# Stepwise Changes to an Antibody Fv against an SmpA/OmlA Family Protein

The target is an SmpA / OmlA family protein from Chryseolinea.

Target sequence: MRTLPLIIGVFLAWNSVGQPMQDKHRPQFYDSTLNGLRLRDRASIERIMGITDNIVDHETEQTEIVNESGNQLLTMIFHPGDVINEFSEFKIEYNKERKLPKFRIYEKEFITGKGIRLGITKEQLLKTLGEPKEKKQDAWLYYYKQKNGLLYFGNYYFKDEMLDGFWFGEEYP

Starting design, heavy then light variable domain, each numbered sequentially: VH: EVQLVESGGGLVQPGGSLRLSCAASGFTLRYKFMHWVRQAPGKGLEWLGEIYARLGIKDYADSVKGRFTISADTSKNTAYLQMNSLRAEDTAVYYCAREEVLDDGLVIAYWGQGTLVTVSS VL: DIQMTQSPSSLSASVGDRVTITCRASQDIEDYLAWYQQKPGKAPKLLIYSASSLQSGVPSRFSGSGSGTDFTLTISSLQPEDFATYYCQQNYDDKYTFGQGTKVEIK

Structures and outcomes alike are computed, not measured: each effect is read by comparing how a structure prediction model scores the interface with and without the change.

## Heavy Y31V, K32N and L106N

This step makes two swaps in CDR-H1, Y31V and K32N, and one in CDR-H3, L106N. The modelled interaction is essentially unchanged, and the parent sequence stays as it is. The side chain of heavy Lys32 hydrogen-bonds to the backbone of the target's Pro173 and lies against that residue; Asn32 holds no lasting contact. Heavy Leu106 rests on the target's Lys145 and Gly149, whereas Asn106 only grazes Lys145 and Gln146. Position 31 touches the target lightly either way. A new hydrogen bond from heavy Glu50 to the target's Tyr143 may offset part of the loss.

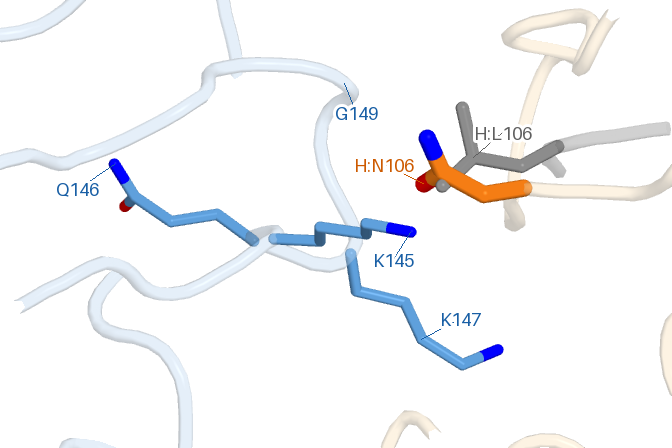
Heavy L106N, with the old side chain in gray, the new one in orange and the target's Lys145, Gln146, Lys147 and Gly149 in blue. These views use one predicted model apiece and draw its polar contacts as dashes; only those that persist from model to model count as bonds in the text.

## Heavy F33W and R54T, Light E30V

Here F33W (CDR-H1) and R54T (CDR-H2) change the heavy chain and E30V (CDR-L1) the light. The variant scores far below the parent sequence, which is kept. In the parent, heavy Phe33 packs against the target's Lys145, Leu151 and Pro173, heavy Arg54 forms salt bridges with the target's Glu89 and Glu171, and light Glu30 hydrogen-bonds to the target's His25. The model finds no dependable placement for the variant, so its new contacts cannot be read. Threonine and valine carry no charge, so neither can replace the ionic or polar contacts lost, a likely part of the decline.

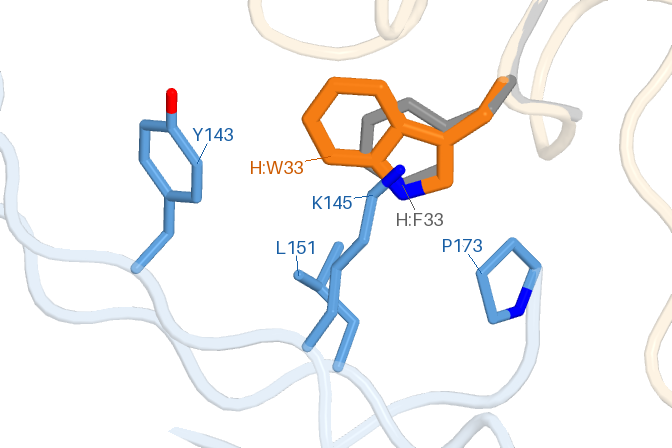
Heavy F33W, the variant laid onto the earlier design's pose, near the target's Tyr143, Lys145, Leu151 and Pro173.

## Heavy F33I

A single swap, F33I, replaces the CDR-H1 phenylalanine. The modelled interface deteriorates, and Phe33 remains. Isoleucine still packs on the target's Lys145 and Pro173 but no longer on Leu151. The smaller, non-aromatic side chain probably covers less of this hydrophobic patch.

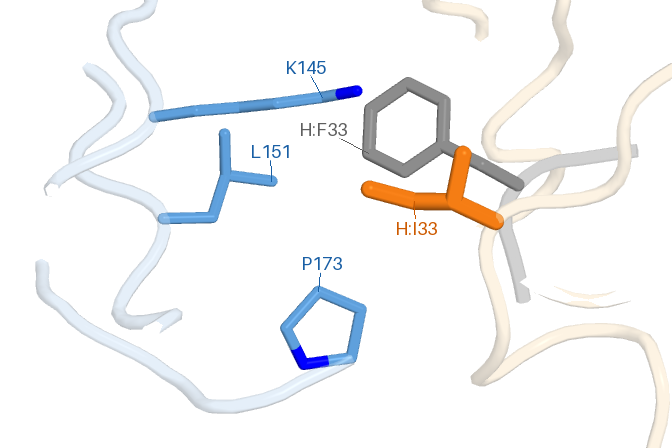
Heavy F33I beside the target's Lys145, Leu151 and Pro173.

## Heavy L55R, I57L and D104K, Light D31K

Four swaps come together: L55R and I57L in CDR-H2, D104K in CDR-H3 and D31K in CDR-L1. The variant scores level with the parent sequence, which is retained. Heavy Arg55 gains salt bridges with the target's Glu89 and Glu171 and keeps Phe153, but gives up Trp167. Leu57 holds the same target residues as Ile57, Tyr143 and Leu151. Heavy Asp104 loses a backbone hydrogen bond to the target's Lys147, and light Asp31 its salt bridge with that lysine. A lysine facing a lysine offers no attraction, so gains at one edge are plausibly cancelled at the other.

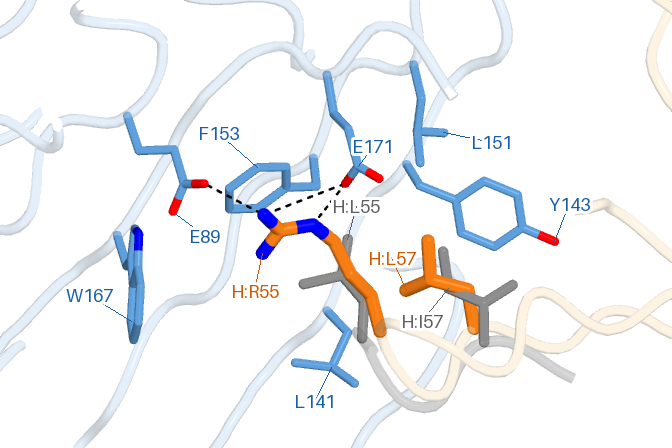
Heavy L55R and I57L with the target's Glu89, Leu141, Tyr143, Leu151, Phe153, Trp167 and Glu171.

## Heavy F33L and E50R, Light E30D

This step combines F33L (CDR-H1), E50R (CDR-H2) and the light-chain swap E30D (CDR-L1). It is expected to be a much weaker binder, and the parent sequence stands. Leu33 keeps only the target's Pro173 of Phe33's three partners. Heavy Glu50 pairs with the target's Lys145; Arg50 merely brushes Tyr143, and the nearby heavy Glu99 loses its own salt bridge with Lys145. Light Asp30 trades His25 for a salt bridge with the target's Lys147. Placing a positive charge near Lys145 is a likely contributor, though the swaps are not separated.

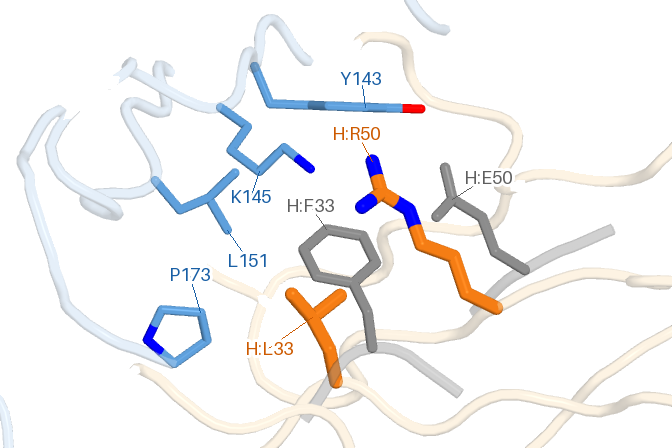
Heavy F33L and E50R around the target's Tyr143, Lys145, Leu151 and Pro173.

## Heavy R54L

R54L is made alone in CDR-H2. The modelled interaction becomes far weaker, and Arg54 is kept. The arginine bridges two acidic target residues, Glu89 and Glu171, and lies against the latter; leucine only skims Glu171. Heavy Tyr52 also loses its hydrogen bond and packing to Glu171. Leucine cannot answer two negative charges, which probably explains much of the drop.

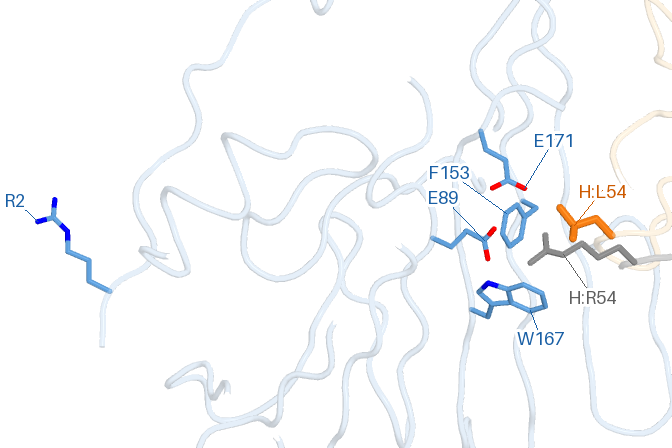
Heavy R54L with the target's Arg2, Glu89, Phe153, Trp167 and Glu171.

## Heavy E99F, Light Y32A and D94W

The swaps are E99F in CDR-H3, Y32A in CDR-L1 and D94W in CDR-L3. The variant scores below the parent sequence, which goes forward unchanged. Heavy Glu99 forms a salt bridge with the target's Lys145, and light Tyr32 packs on Lys147; neither replacement keeps a stable contact. Light Trp94 does settle on the target's Lys145 and Gly149, where Asp94 had only brushed Lys133, but the binder's pose shifts and light Tyr96 loses its hydrogen bond to Lys145. The added aromatic surface apparently fails to repay these losses.

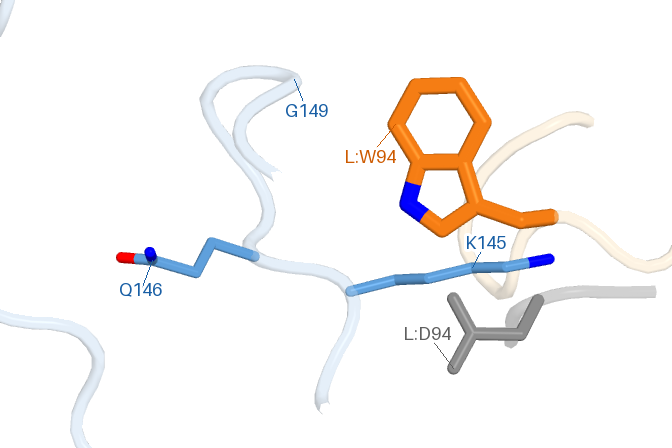
Light D94W, with the old binder laid onto the new pose, near the target's Lys145, Gln146 and Gly149.

## Heavy D103Q

D103Q is a lone swap in CDR-H3. It leaves the predicted interaction practically as it was, and Asp103 stays. Neither side chain holds a steady contact with the target, which suits the flat result. Heavy Lys32 loses its hydrogen bond to the backbone of the target's Pro173, with no visible effect on the outcome.

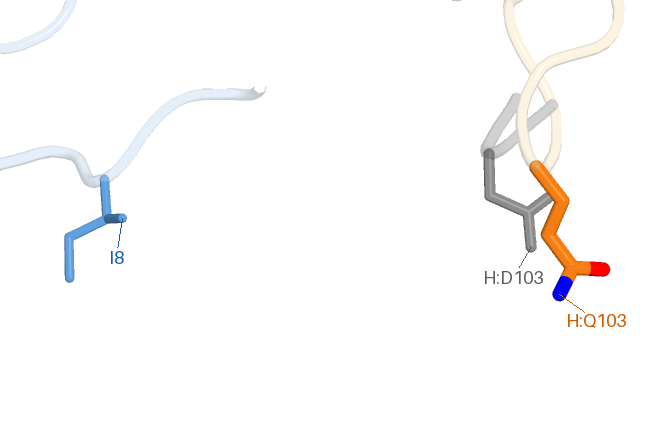
Heavy D103Q, with the target's Ile8 drawn.

## Heavy F33N, Y52W and R54Q, Light S50N

F33N (CDR-H1), Y52W and R54Q (both CDR-H2) are joined by light S50N (CDR-L2). The modelled interface deteriorates severely, and none of these is carried forward. In the parent sequence, heavy Tyr52 packs on the target's Leu151, Glu171 and Pro173 and hydrogen-bonds to Glu171, beside Arg54 and its salt bridges. No trustworthy pose emerges for the variant, so individual effects stay hidden. Glutamine is polar but uncharged, and so cannot restore the salt bridges of Arg54.

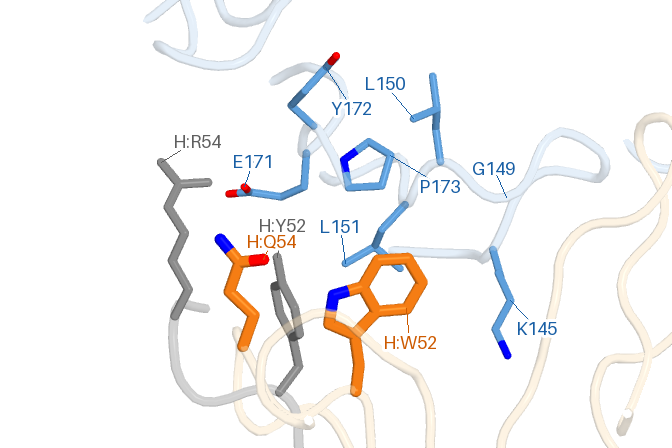
Heavy Y52W and R54Q with the target's Lys145, Gly149, Leu150, Leu151, Glu171, Tyr172 and Pro173.

## Heavy F33I, L55F and L106F

This step brings together F33I (CDR-H1), L55F (CDR-H2) and L106F (CDR-H3). The modelled interaction gets stronger, and the triple variant becomes the parent sequence. Ile33 packs on the target's Lys145 and Leu151, while Phe55 keeps Leu55's partners, Phe153 and Trp167. Phe106 reaches further than Leu106, adding the target's Leu150, Leu151 and Pro173 to Lys145 and Gly149. The larger aromatic ring probably buries more hydrophobic surface. F33I alone was predicted to weaken binding, which hints that the phenylalanines matter more, but the step does not separate them.

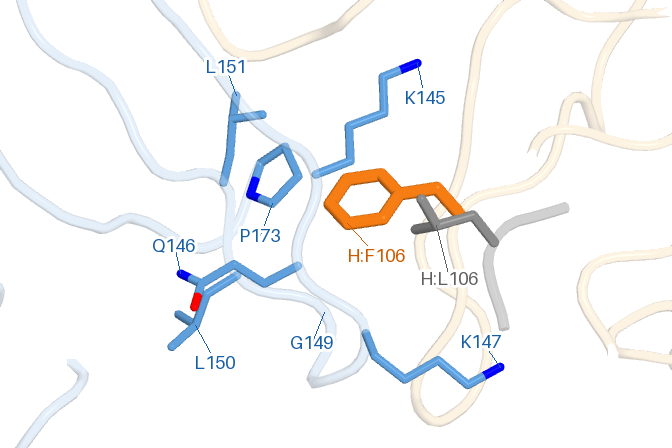
Heavy L106F beside the target's Lys145, Gln146, Lys147, Gly149, Leu150, Leu151 and Pro173.

## Heavy I57V

I57V is a single swap in CDR-H2. The variant scores above the parent sequence and replaces it. In the current parent, Ile57 packs on the target's Leu141 and Tyr143; Val57 keeps both and adds Lys133. The slightly smaller side chain may simply fit better against this strand surface.

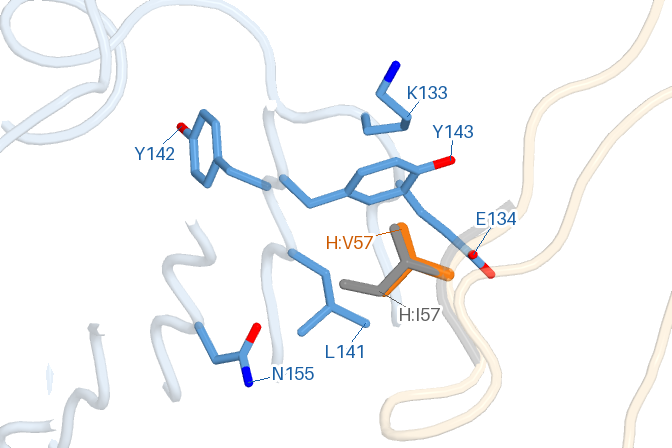
Heavy I57V with the target's Lys133, Glu134, Leu141, Tyr142, Tyr143 and Asn155.

## Heavy Y52F

Y52F, again in CDR-H2, removes one hydroxyl group. It is expected to be a weaker binder, so Tyr52 is retained. Phe52 still packs on the target's Tyr143, Leu151 and Glu171, but the hydrogen bond to Glu171 disappears. With the packing preserved, that lost polar contact is the likeliest cause, although a few contacts elsewhere also fade.

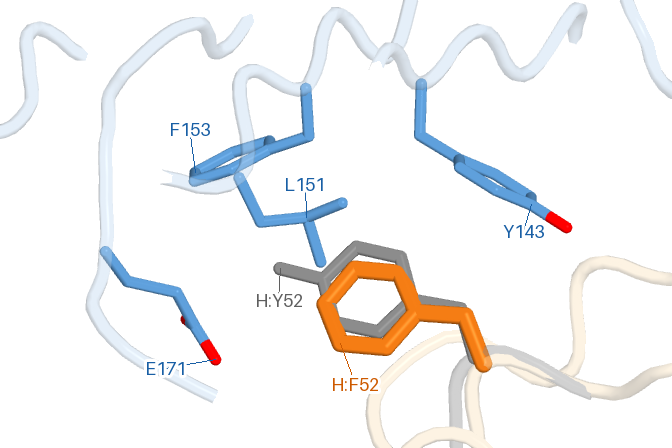
Heavy Y52F beside the target's Tyr143, Leu151, Phe153 and Glu171.

## Heavy F55R and V57L, Light E30D

F55R and V57L alter CDR-H2, while E30D alters CDR-L1. The modelled interaction weakens, and the parent sequence is unchanged. Arg55 again finds the target's Glu89 and Glu171 but leaves Trp167. Leu57 loses Lys133, and light Asp30 loses the contact with His25 that Glu30 made. Heavy Ile33 also comes away from Lys145 and Leu151. The new salt bridges seemingly do not compensate for the packing lost.

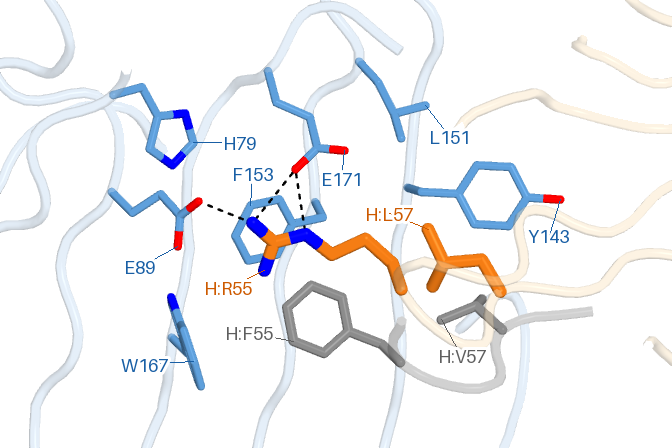
Heavy F55R and V57L with the target's His79, Glu89, Tyr143, Leu151, Phe153, Trp167 and Glu171.

## Heavy Y31N, K58T and D104G, Light K95I

The swaps are Y31N (CDR-H1), K58T (CDR-H2), D104G (CDR-H3) and light K95I (CDR-L3). The modelled interface improves, and all four enter the parent sequence. Tyr31 barely meets the target; the Asn31 side chain hydrogen-bonds to the backbone of Tyr172 and packs on Pro173. Thr58 exchanges Lys58's salt bridge with the target's Glu134 for a hydrogen bond, and the backbone hydrogen bond there persists. Gly104 gives up the one to Lys147, and light position 95 makes no steady contact before or after. The small polar asparagine may help, but no swap can claim the gain.

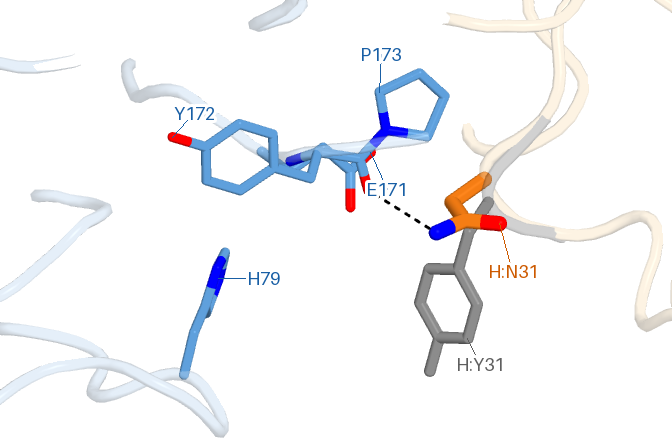
Heavy Y31N near the target's His79, Glu171, Tyr172 and Pro173.

## Heavy Y52L and F55R, Light Y32E

Y52L and F55R fall in CDR-H2, and Y32E in CDR-L1. The variant scores far below the parent sequence, which is kept. Leu52 holds the target's Leu151 but drops Tyr143 and the hydrogen bond to Glu171. Arg55 gains salt bridges with Glu89 and Glu171 yet loses Asn155 and Trp167, and light Glu32 scarcely touches Lys147. Losing aromatic side chains at all three positions probably costs more packing than the added charge returns.

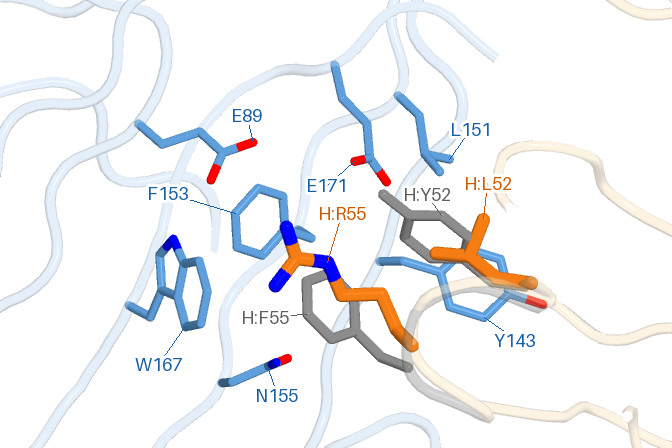
Heavy F55R and Y52L with the target's Glu89, Tyr143, Leu151, Phe153, Asn155, Trp167 and Glu171.

## Heavy R30S, Y52F, D103E and F106Y

This step joins R30S (CDR-H1), Y52F (CDR-H2), D103E and F106Y (both CDR-H3). It is predicted to bind less well, and the parent sequence stands. Positions 30 and 103 make no steady contact in either version. Phe52 again lacks the hydrogen bond to the target's Glu171. Tyr106 gains hydrogen bonds to the backbone of Gly149, Leu150 and Leu151 but no longer packs on the two leucines. Y52F was also unfavorable alone, so it may account for much of the loss; the effect of F106Y remains unresolved.

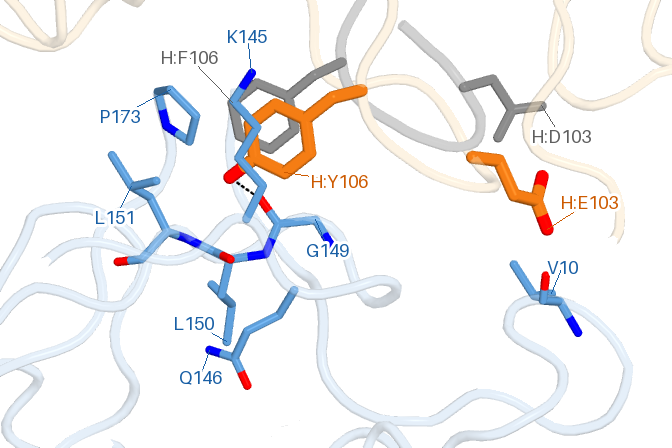
Heavy F106Y and D103E with the target's Val10, Lys145, Gln146, Gly149, Leu150, Leu151 and Pro173.

## The Final Design

The parent sequence left standing is the one that took up Y31N, K58T, D104G and light K95I. It is predicted to be a far stronger binder than the starting design.

Final design, heavy then light variable domain: VH: EVQLVESGGGLVQPGGSLRLSCAASGFTLRNKIMHWVRQAPGKGLEWLGEIYARFGVTDYADSVKGRFTISADTSKNTAYLQMNSLRAEDTAVYYCAREEVLDGGFVIAYWGQGTLVTVSS VL: DIQMTQSPSSLSASVGDRVTITCRASQDIEDYLAWYQQKPGKAPKLLIYSASSLQSGVPSRFSGSGSGTDFTLTISSLQPEDFATYYCQQNYDDIYTFGQGTKVEIK

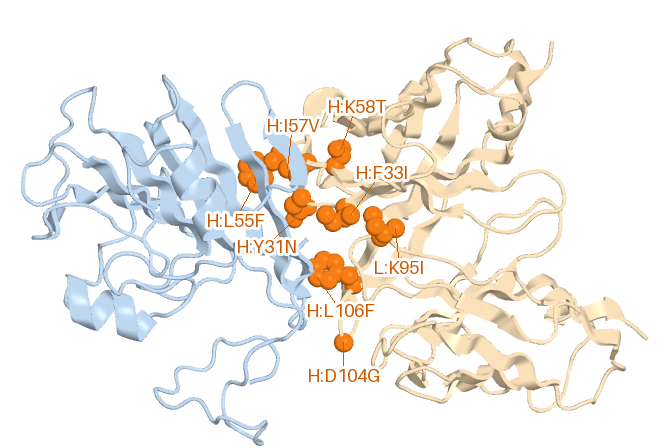
The whole final complex, with the target in pale blue, the binder in pale orange and the side chains that differ from the start as orange spheres.

## What This Target Wants from a Binder

The predictions favor a heavy chain that carries most of the interface. The clearest demand is arginine at heavy 54, facing the target's Glu89 and Glu171: leucine alone is severely unfavorable, and threonine and glutamine appear only in variants that fare equally badly. Heavy 52 favors tyrosine, which combines packing with a hydrogen bond to Glu171; phenylalanine keeps only the packing.

Heavy 57 favors valine against the target's Lys133, Leu141 and Tyr143. Phenylalanine at heavy 55 and 106 suits the hydrophobic surfaces around Phe153 and Trp167, and around Leu150 and Leu151, though the two arrived together. Arginine at 55 never accompanies a gain, despite its salt bridges.

The target's Lys145 calls for acidic partners, supplied by heavy Glu50 and Glu99; the variants that replace them with arginine or phenylalanine score lower, but always alongside other swaps. At heavy 33, isoleucine is unfavorable alone yet part of an improved combination, so the best hydrophobic choice depends on its neighbors; asparagine and tryptophan occur only in poor variants. The benefits of Asn31 and Thr58 are likewise unproven individually.

On the light chain, Glu30 and Tyr32 are worth keeping for their contacts with His25 and Lys147, although no step tests either alone. Above all, the predictions advise against removing the charge at heavy 54, placing positive charge beside Lys145, or trading aromatic packing for extra salt bridges.